Designing a minibinder against ClpS

This site posed a problem of mixed chemistry. Greasy methionine and isoleucine side chains lay close to acidic groups, a histidine and exposed backbone, so a binder had to cover nonpolar surface without leaving polar groups stranded. The target was ClpS, the ATP-dependent Clp protease adapter protein, from an unclassified Candidatus Pelagibacter. All structures and binding effects described here were computed, not measured.

Target sequence: MNNLLKLPKNIRKKKINAPKKIALYLLNDDFTSMDFVVKILIMYFNKHNHEAEKLMIKVHTYGKALCGIYSLDIGITKRNAVNKYSRDNSYPLKCISKKI

Starting binder, 77 residues: MSVEEALETARRYARRVVRKSGRGNPPRVKRLVREFIRFLFKKFANVNGLSEDELDRLVRRIARRLLREAYRELERE

Predicted starting complex, target first:
């Protein structure tokens, strides 16, 4: 009699279904210049100039705007780079991330 | 972007800045709103034919109107 069944090993676990995508947003403040926000959108989010300007308008009028969706590793690196660059230029501009 | 769309966009921004800043109407709020209106009108609304001086007067007039509206709304709340 083989009593090997005991191990309920359908461990097809939730771990492999964890989301690996991250959404990055820029938050509006009343101190960062419009030109700097546009520059960030071009340099870090690969927007063309017109699209960057439209997105900057959304940041101003709605308080934040989605700038892109990335893999977790790329998104975290990009968020940190944007925030560091902003502080190095004496702006309080904040990039935040949100898991999807 | 039409002039009407630019004006509505500017109104939304003015309302947001005023609500965040509160009462007082500090000079910085005026500067922020004027700068945004100028940006919108130069980049997205057709203002060809205006001199810099004419554009400046228009921007100041619009900003004054939008800020007055926004402060009136704030005081009603």

The binder presented two helices. The first lay along target His60 to Gly63, and the second ran from target Asp30 past Met34 and Ile57 to Glu53. Every mutation was made in the binder, and each mutant was compared with the parent sequence, meaning the best design so far.

Mutant 1. The predicted effect of Arg12→Ala and Arg16→Lys on affinity was detrimental. In the first helix, Arg12 had rested on target Thr61 and Tyr62, which alanine did not reach. Lys16 traded contact with target Gly63 for a hydrogen bond to the His60 backbone. New salt bridges formed elsewhere, but apparently did not repay the packing lost here and around target Glu53 and Lys54. The parent sequence stayed.

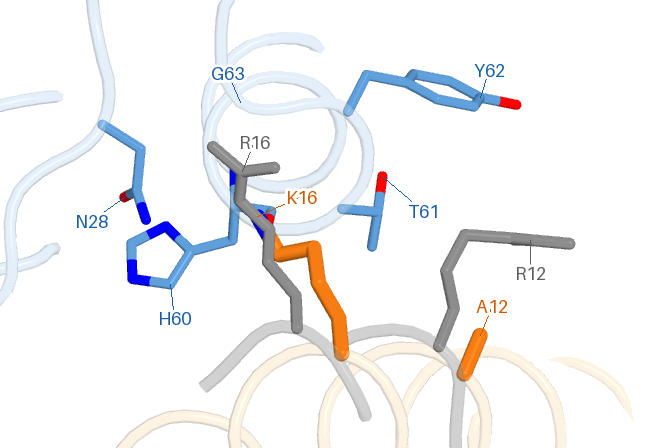
Arg12→Ala and Arg16→Lys beside target His60, Thr61, Tyr62 and Gly63, with old side chains gray, new ones orange and target residues blue. The close-ups each come from a single predicted structure, whose polar contacts are dashed; the text counts only contacts that most of the models share.

Mutant 2. Adding Arg16→Glu and Leu32→Arg was expected to make binding far weaker. Glu16 left target Gly63 and only grazed Thr61, while binder Arg12 lost its contacts. In the second helix, Arg32 kept leucine's contact with target Asp30 and added hydrogen bonds to His60 and the Asp29 and Thr32 backbone. Extra hydrogen bonds were evidently no guarantee of a better interface.

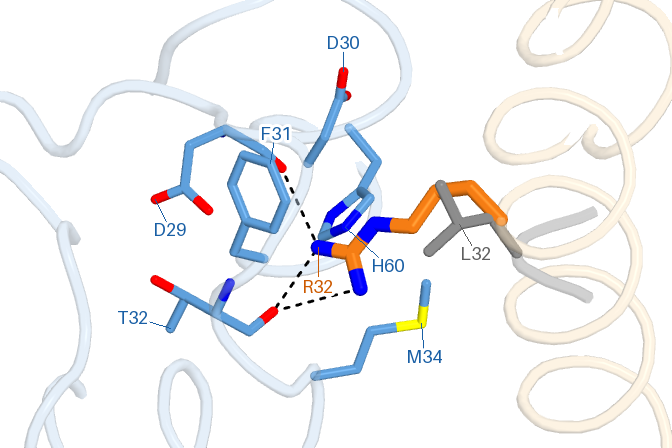
Leu32→Arg among target Asp29, Asp30, Thr32 and His60.

Mutant 3. The variant with Arg12→Tyr, Tyr13→Phe and Arg28→Asp was predicted to bind far less tightly than the parent sequence. The original residues had met target Thr61 and Tyr62, His60, and Phe31, respectively, but the mutant could not be placed reliably. An aspartate near target Asp30 may have been repelled, although the other changes could also have been responsible.

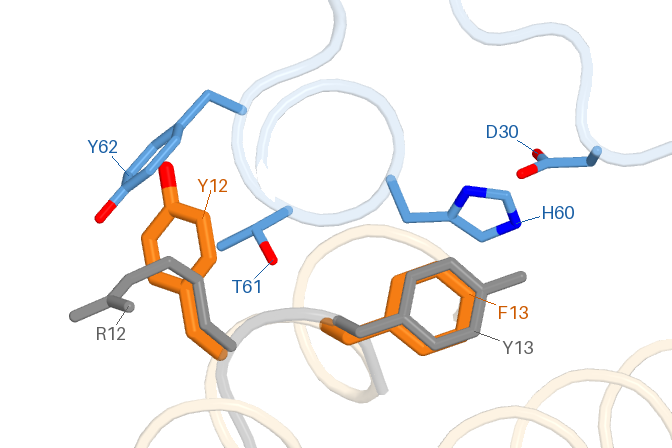
Arg12→Tyr and Tyr13→Phe near target His60, Thr61 and Tyr62.

Mutant 4. Tyr13→Ile, Leu32→Met and Phe39→Val greatly destabilized the modelled complex, leaving its arrangement uncertain. Tyr13 had leaned on target His60 and Leu32 on Asp30. Phe39, in the second helix, had spanned target Met34, Glu53, Met56 and Ile57, a patch that valine was probably too small to cover.

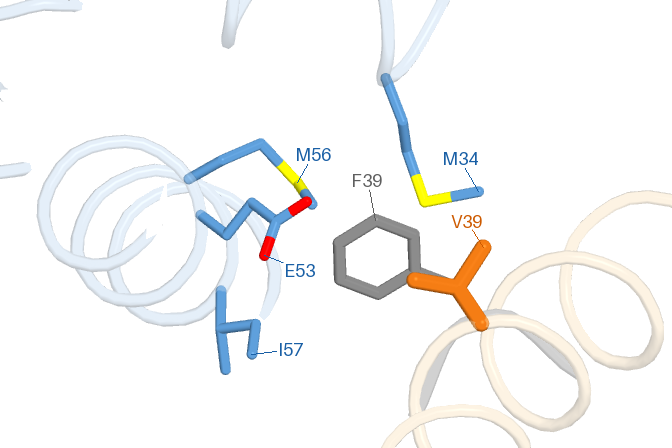
Phe39→Val, laid onto the earlier design's pose, with target Met34, Glu53, Met56 and Ile57.

Mutant 5. For Phe39→Asn and Phe44→Arg, the computed effect on affinity was strongly detrimental. No trustworthy binding geometry emerged. Phe44, in the loop after the second helix, had touched target His50, Glu53, Lys54 and Ile57. Making both aromatic positions polar presumably removed much of the nonpolar burial.

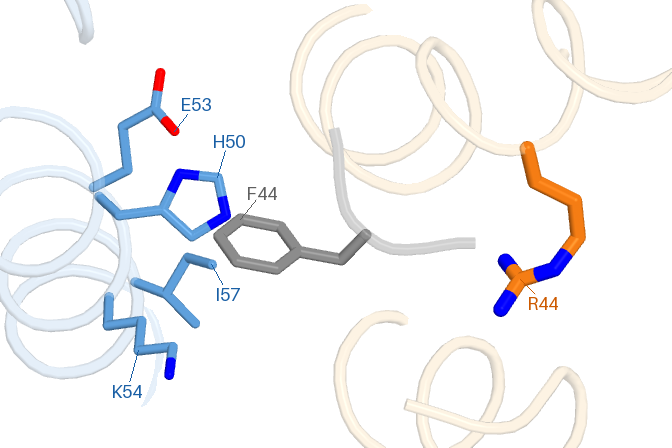
Phe44→Arg, laid onto the earlier design's pose, with target His50, Glu53, Lys54 and Ile57.

Mutant 6. Introducing Tyr13→Phe, Arg28→Ala and Leu32→Val was predicted to weaken binding greatly. The mutations removed a hydroxyl near target His60 and shortened the side chains that had reached Phe31 and Asp30. With no dependable model of the complex, the cost could not be divided among them.

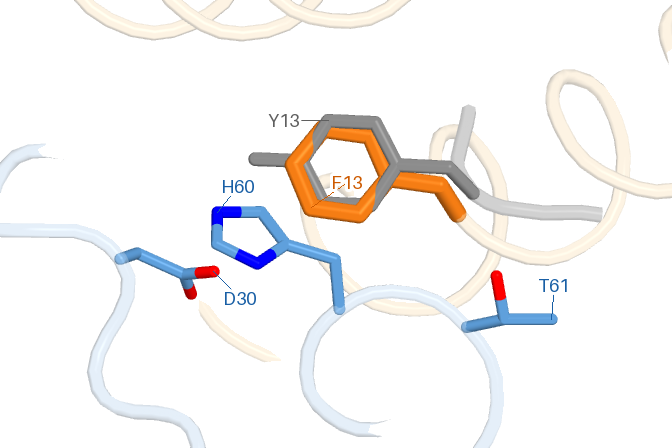
Tyr13→Phe near target Asp30, His60 and Thr61.

Mutant 7. The variant carrying Val17→Leu and Phe39→Trp was expected to bind more tightly than the parent sequence. Leu17, like valine, only brushed target Asp30. Trp39 kept the contacts with target Met34, Glu53, Met56 and Ile57 and added a hydrogen bond to Asp35, while binder Phe36 shifted from Ile57 toward Met34. An indole offers a broad nonpolar face with a hydrogen-bond donor on its edge, a plausible match for a greasy patch with an acidic rim. Neither mutation was tested alone, and both entered the parent sequence.

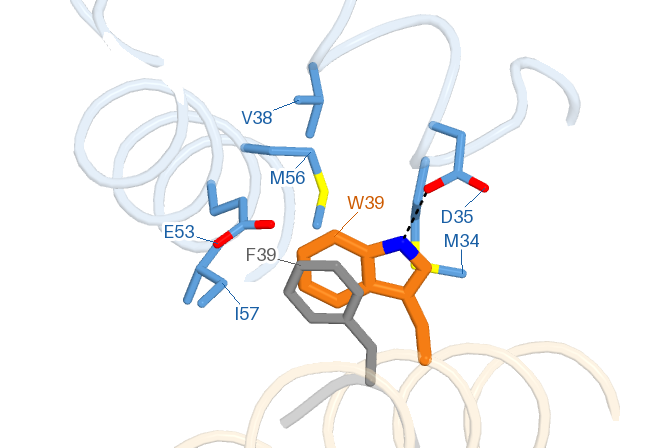
Phe39→Trp with target Met34, Asp35, Glu53, Met56 and Ile57.

Mutant 8. Arg16→Thr with Phe36→Ile was computed to destabilize the complex severely. Arg16 had been lying against target Tyr62 and Gly63, and Phe36, in the second helix, against Met34, His60 and Thr61. The shorter, branched replacements probably could not span those gaps, though the mutant's position was too uncertain to show this.

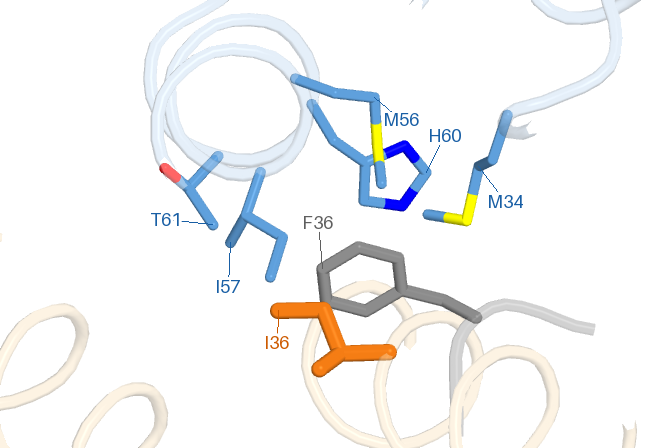
Phe36→Ile with target Met34, His60 and Thr61.

Mutant 9. The predicted effect of Arg12→Leu and Arg28→Lys on affinity was beneficial. Leu12 preserved the contact with target Thr61, suggesting that this spot needed no charge. Arg28 had touched target Phe31 and hydrogen-bonded to the Asp30 backbone, whereas Lys28 lay against Asp30 and formed a salt bridge with it. Either change could have supplied the gain, and both were carried forward.

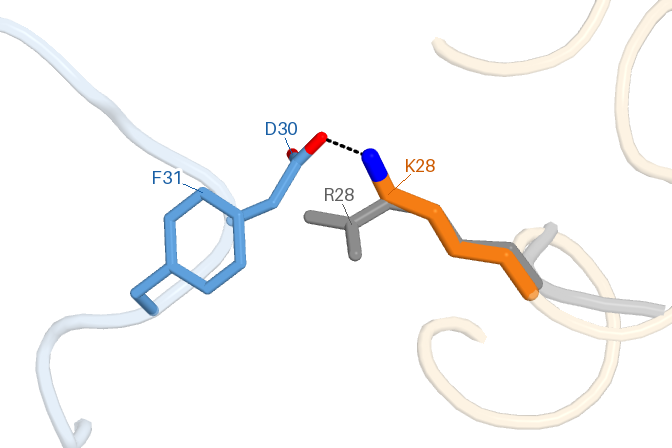
Arg28→Lys beside target Asp30 and Phe31.

Mutant 10. Adding Met1→Tyr, Leu32→His and Phe36→Trp was expected to make binding much weaker. Met1, at the binder's tip, had scarcely met target Ile57, while Leu32 had covered Asp30 and Phe36 had sat against Met34, His60 and Thr61. The new rings may have crowded the interface, but no convincing complex was available to check.

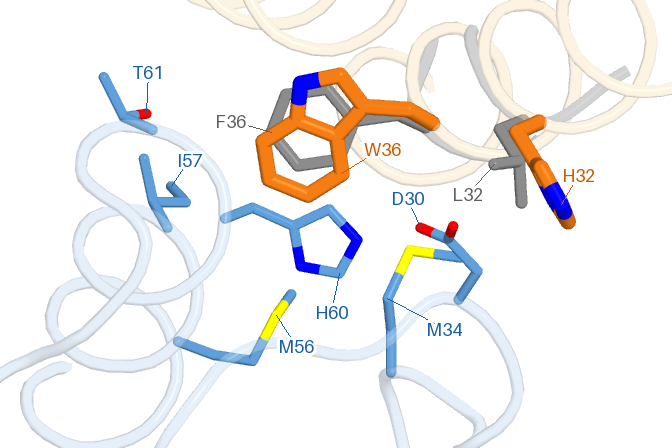
Leu32→His and Phe36→Trp near target Asp30, Met34, His60 and Thr61.

Mutant 11. The Arg16→His, Lys28→Arg variant was predicted to bind less tightly than the parent sequence. Arg16 had by then been hydrogen-bonding to the target's His60 backbone as well as touching Tyr62 and Gly63, and histidine only skimmed that stretch. Arg28 kept the salt bridge to target Asp30, although binder Lys20 lost its own. The shorter reach at position 16 seemed a likely contributor.

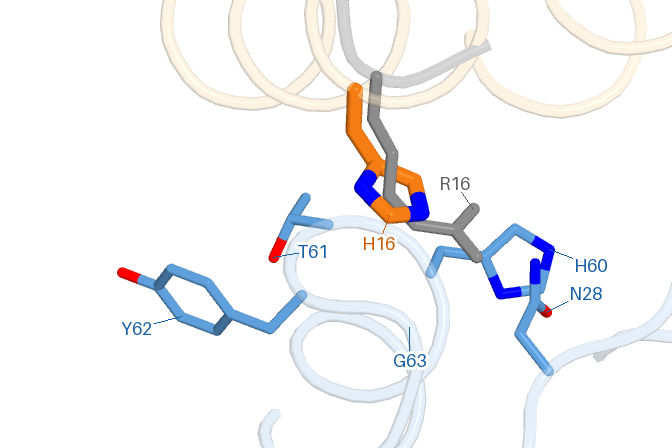
Arg16→His beside target His60, Thr61, Tyr62 and Gly63.

Mutant 12. Leu32→Ile and Leu40→Phe sharply destabilized the predicted complex, and no reliable arrangement was found. These second-helix leucines had rested on target Asp30 and Ile57, respectively. Both replacements were still hydrophobic, so the trouble may have been shape, with branching nearer the backbone at one position and added bulk at the other.

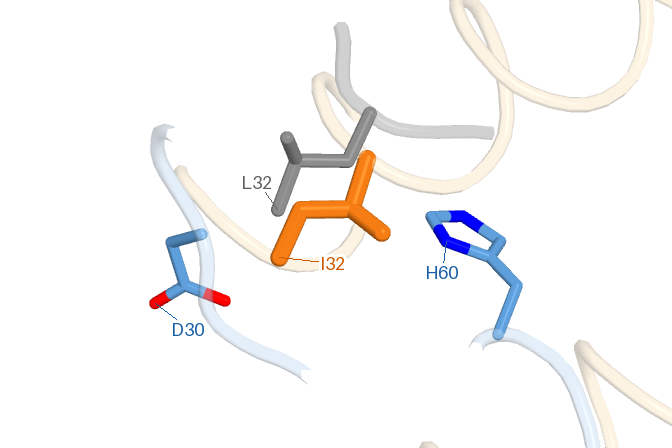
Leu32→Ile near target Asp30 and His60.

Mutant 13. The expected effect of Arg16→Gln and Phe36→Ser on affinity was heavily detrimental. Glutamine lacked the charge and length that arginine had brought to target His60, Tyr62 and Gly63. Serine had no ring to set against target Met34, His60 and Thr61. Either loss might explain why the binder could not be positioned with confidence.

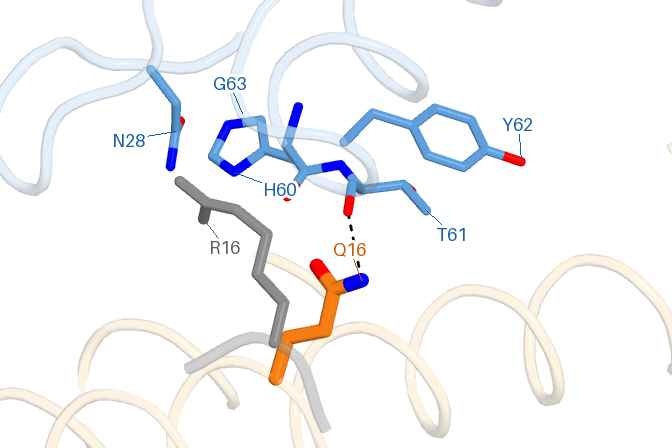
Arg16→Gln beside target His60, Tyr62 and Gly63.

Mutant 14. Introducing Trp39→Tyr and Lys43→Ser was computed to make binding far weaker. Tyr39 still touched target Met34 and Met56, but lost Glu53, Ile57 and the hydrogen bond to Asp35. Ser43 gave up the second helix's salt bridge to target Glu53 and made no lasting contact. Aromatic coverage and charge pairing had thus been reduced together.

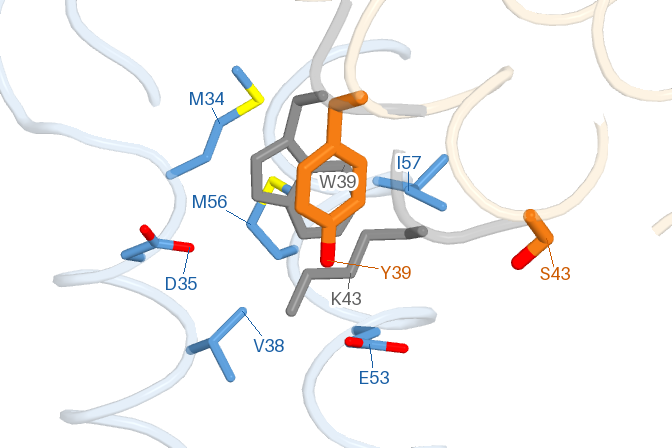
Trp39→Tyr and Lys43→Ser with target Met34, Asp35, Glu53, Met56 and Ile57.

Mutant 15. The variant with Leu17→Tyr and Lys20→Glu was expected to bind much less tightly than the parent sequence. In the first helix, Tyr17 turned a glancing contact with target Asp30 into packing and a hydrogen bond. Glu20, however, lost the salt bridge to that aspartate, and binder Leu12 slipped off target Thr61. Reversing the charge beside a carboxylate probably outweighed what tyrosine added.

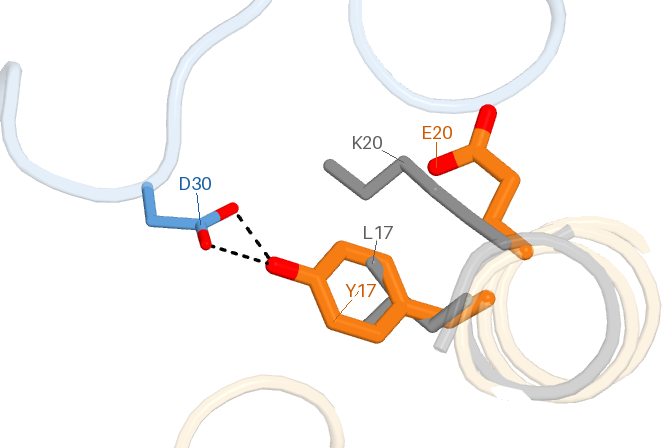
Leu17→Tyr and Lys20→Glu near target Asp30.

Mutant 16. Leu12→Ile and Lys28→Glu destabilized the modelled complex. Ile12 still met target Thr61, but Glu28 lost both packing and the salt bridge at Asp30. Binder Tyr13 gained a hydrogen bond to that aspartate, while Arg16 lost its bond to the target's His60 backbone. Like charges near Asp30 again offered a plausible explanation.

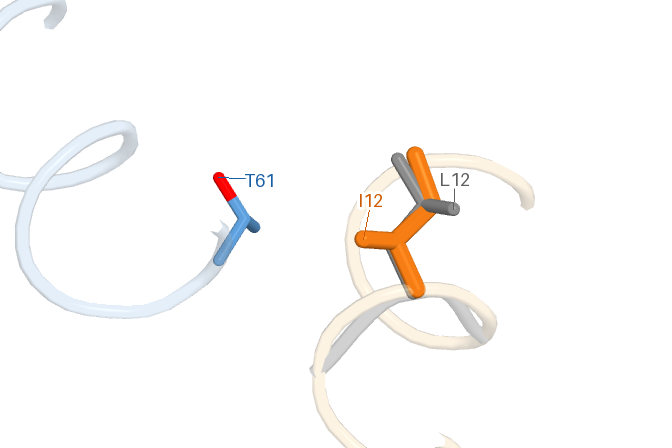
Leu12→Ile beside target Thr61.

Mutant 17. For Leu7→Ile, Thr9→His and Phe44→Leu, the predicted effect on affinity was beneficial. Position 7 had no persistent contact before or after. In the first helix, Thr9 had only grazed target Ile57 and Thr61, whereas His9 settled against Ile57. Leu44 relinquished phenylalanine's contact with Ile57, and binder Phe36 regained its own. Better coverage of that isoleucine may have helped, though no single mutation could be credited. All three were kept.

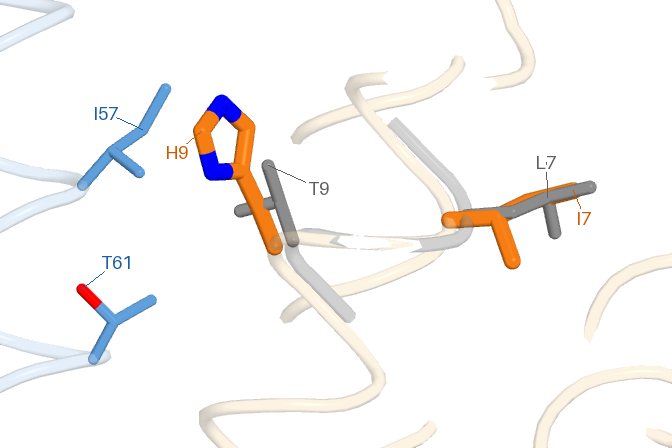
Leu7→Ile and Thr9→His with target Ile57 and Thr61.

That mutant was the best design overall, with a confidently modelled interface and far better predicted binding than the start. It carried Leu7→Ile, Thr9→His, Arg12→Leu, Val17→Leu, Arg28→Lys, Phe39→Trp and Phe44→Leu.

Final sequence: MSVEEAIEHARLYARRLVRKSGRGNPPKVKRLVREFIRWLFKKLANVNGLSEDELDRLVRRIARRLLREAYRELERE

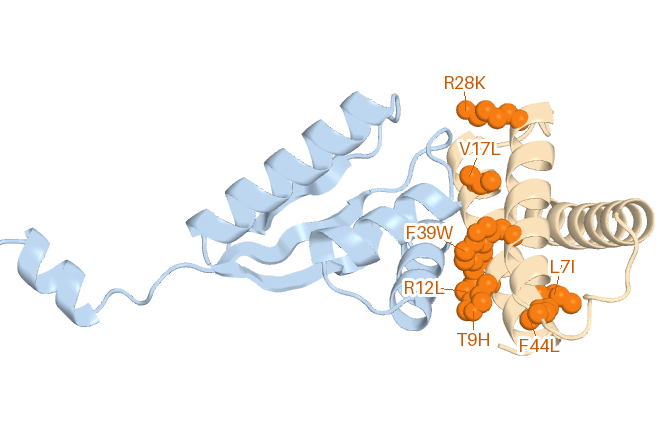
The whole final complex, with the target pale blue, the binder pale orange and side chains that differ from the start as orange spheres.

So what did this target want? Since mutations always came in groups, these preferences remained inferences. The predictions favored an aromatic core on the binder's second helix: Trp39 across target Met34, Met56 and Ile57, hydrogen-bonding to Asp35, and Phe36 against Met34, Ile57, His60 and Thr61. Leu32 and Leu40 flanked that core. On the first helix, they favored His9 on target Ile57, Leu12 on Thr61, Tyr13 on His60, and a long Arg16 reaching the His60 backbone. Around the rim, they favored lysines at binder positions 20 and 28 near target Asp30, and at 43 opposite Glu53.

The predictions argued against acidic residues at binder positions 16, 20 and 28, smaller side chains at 36 and 39, and trading packing for extra hydrogen bonds. Every mutant that altered Tyr13, Leu32 or Phe36 fared far worse, making those the residues to leave alone.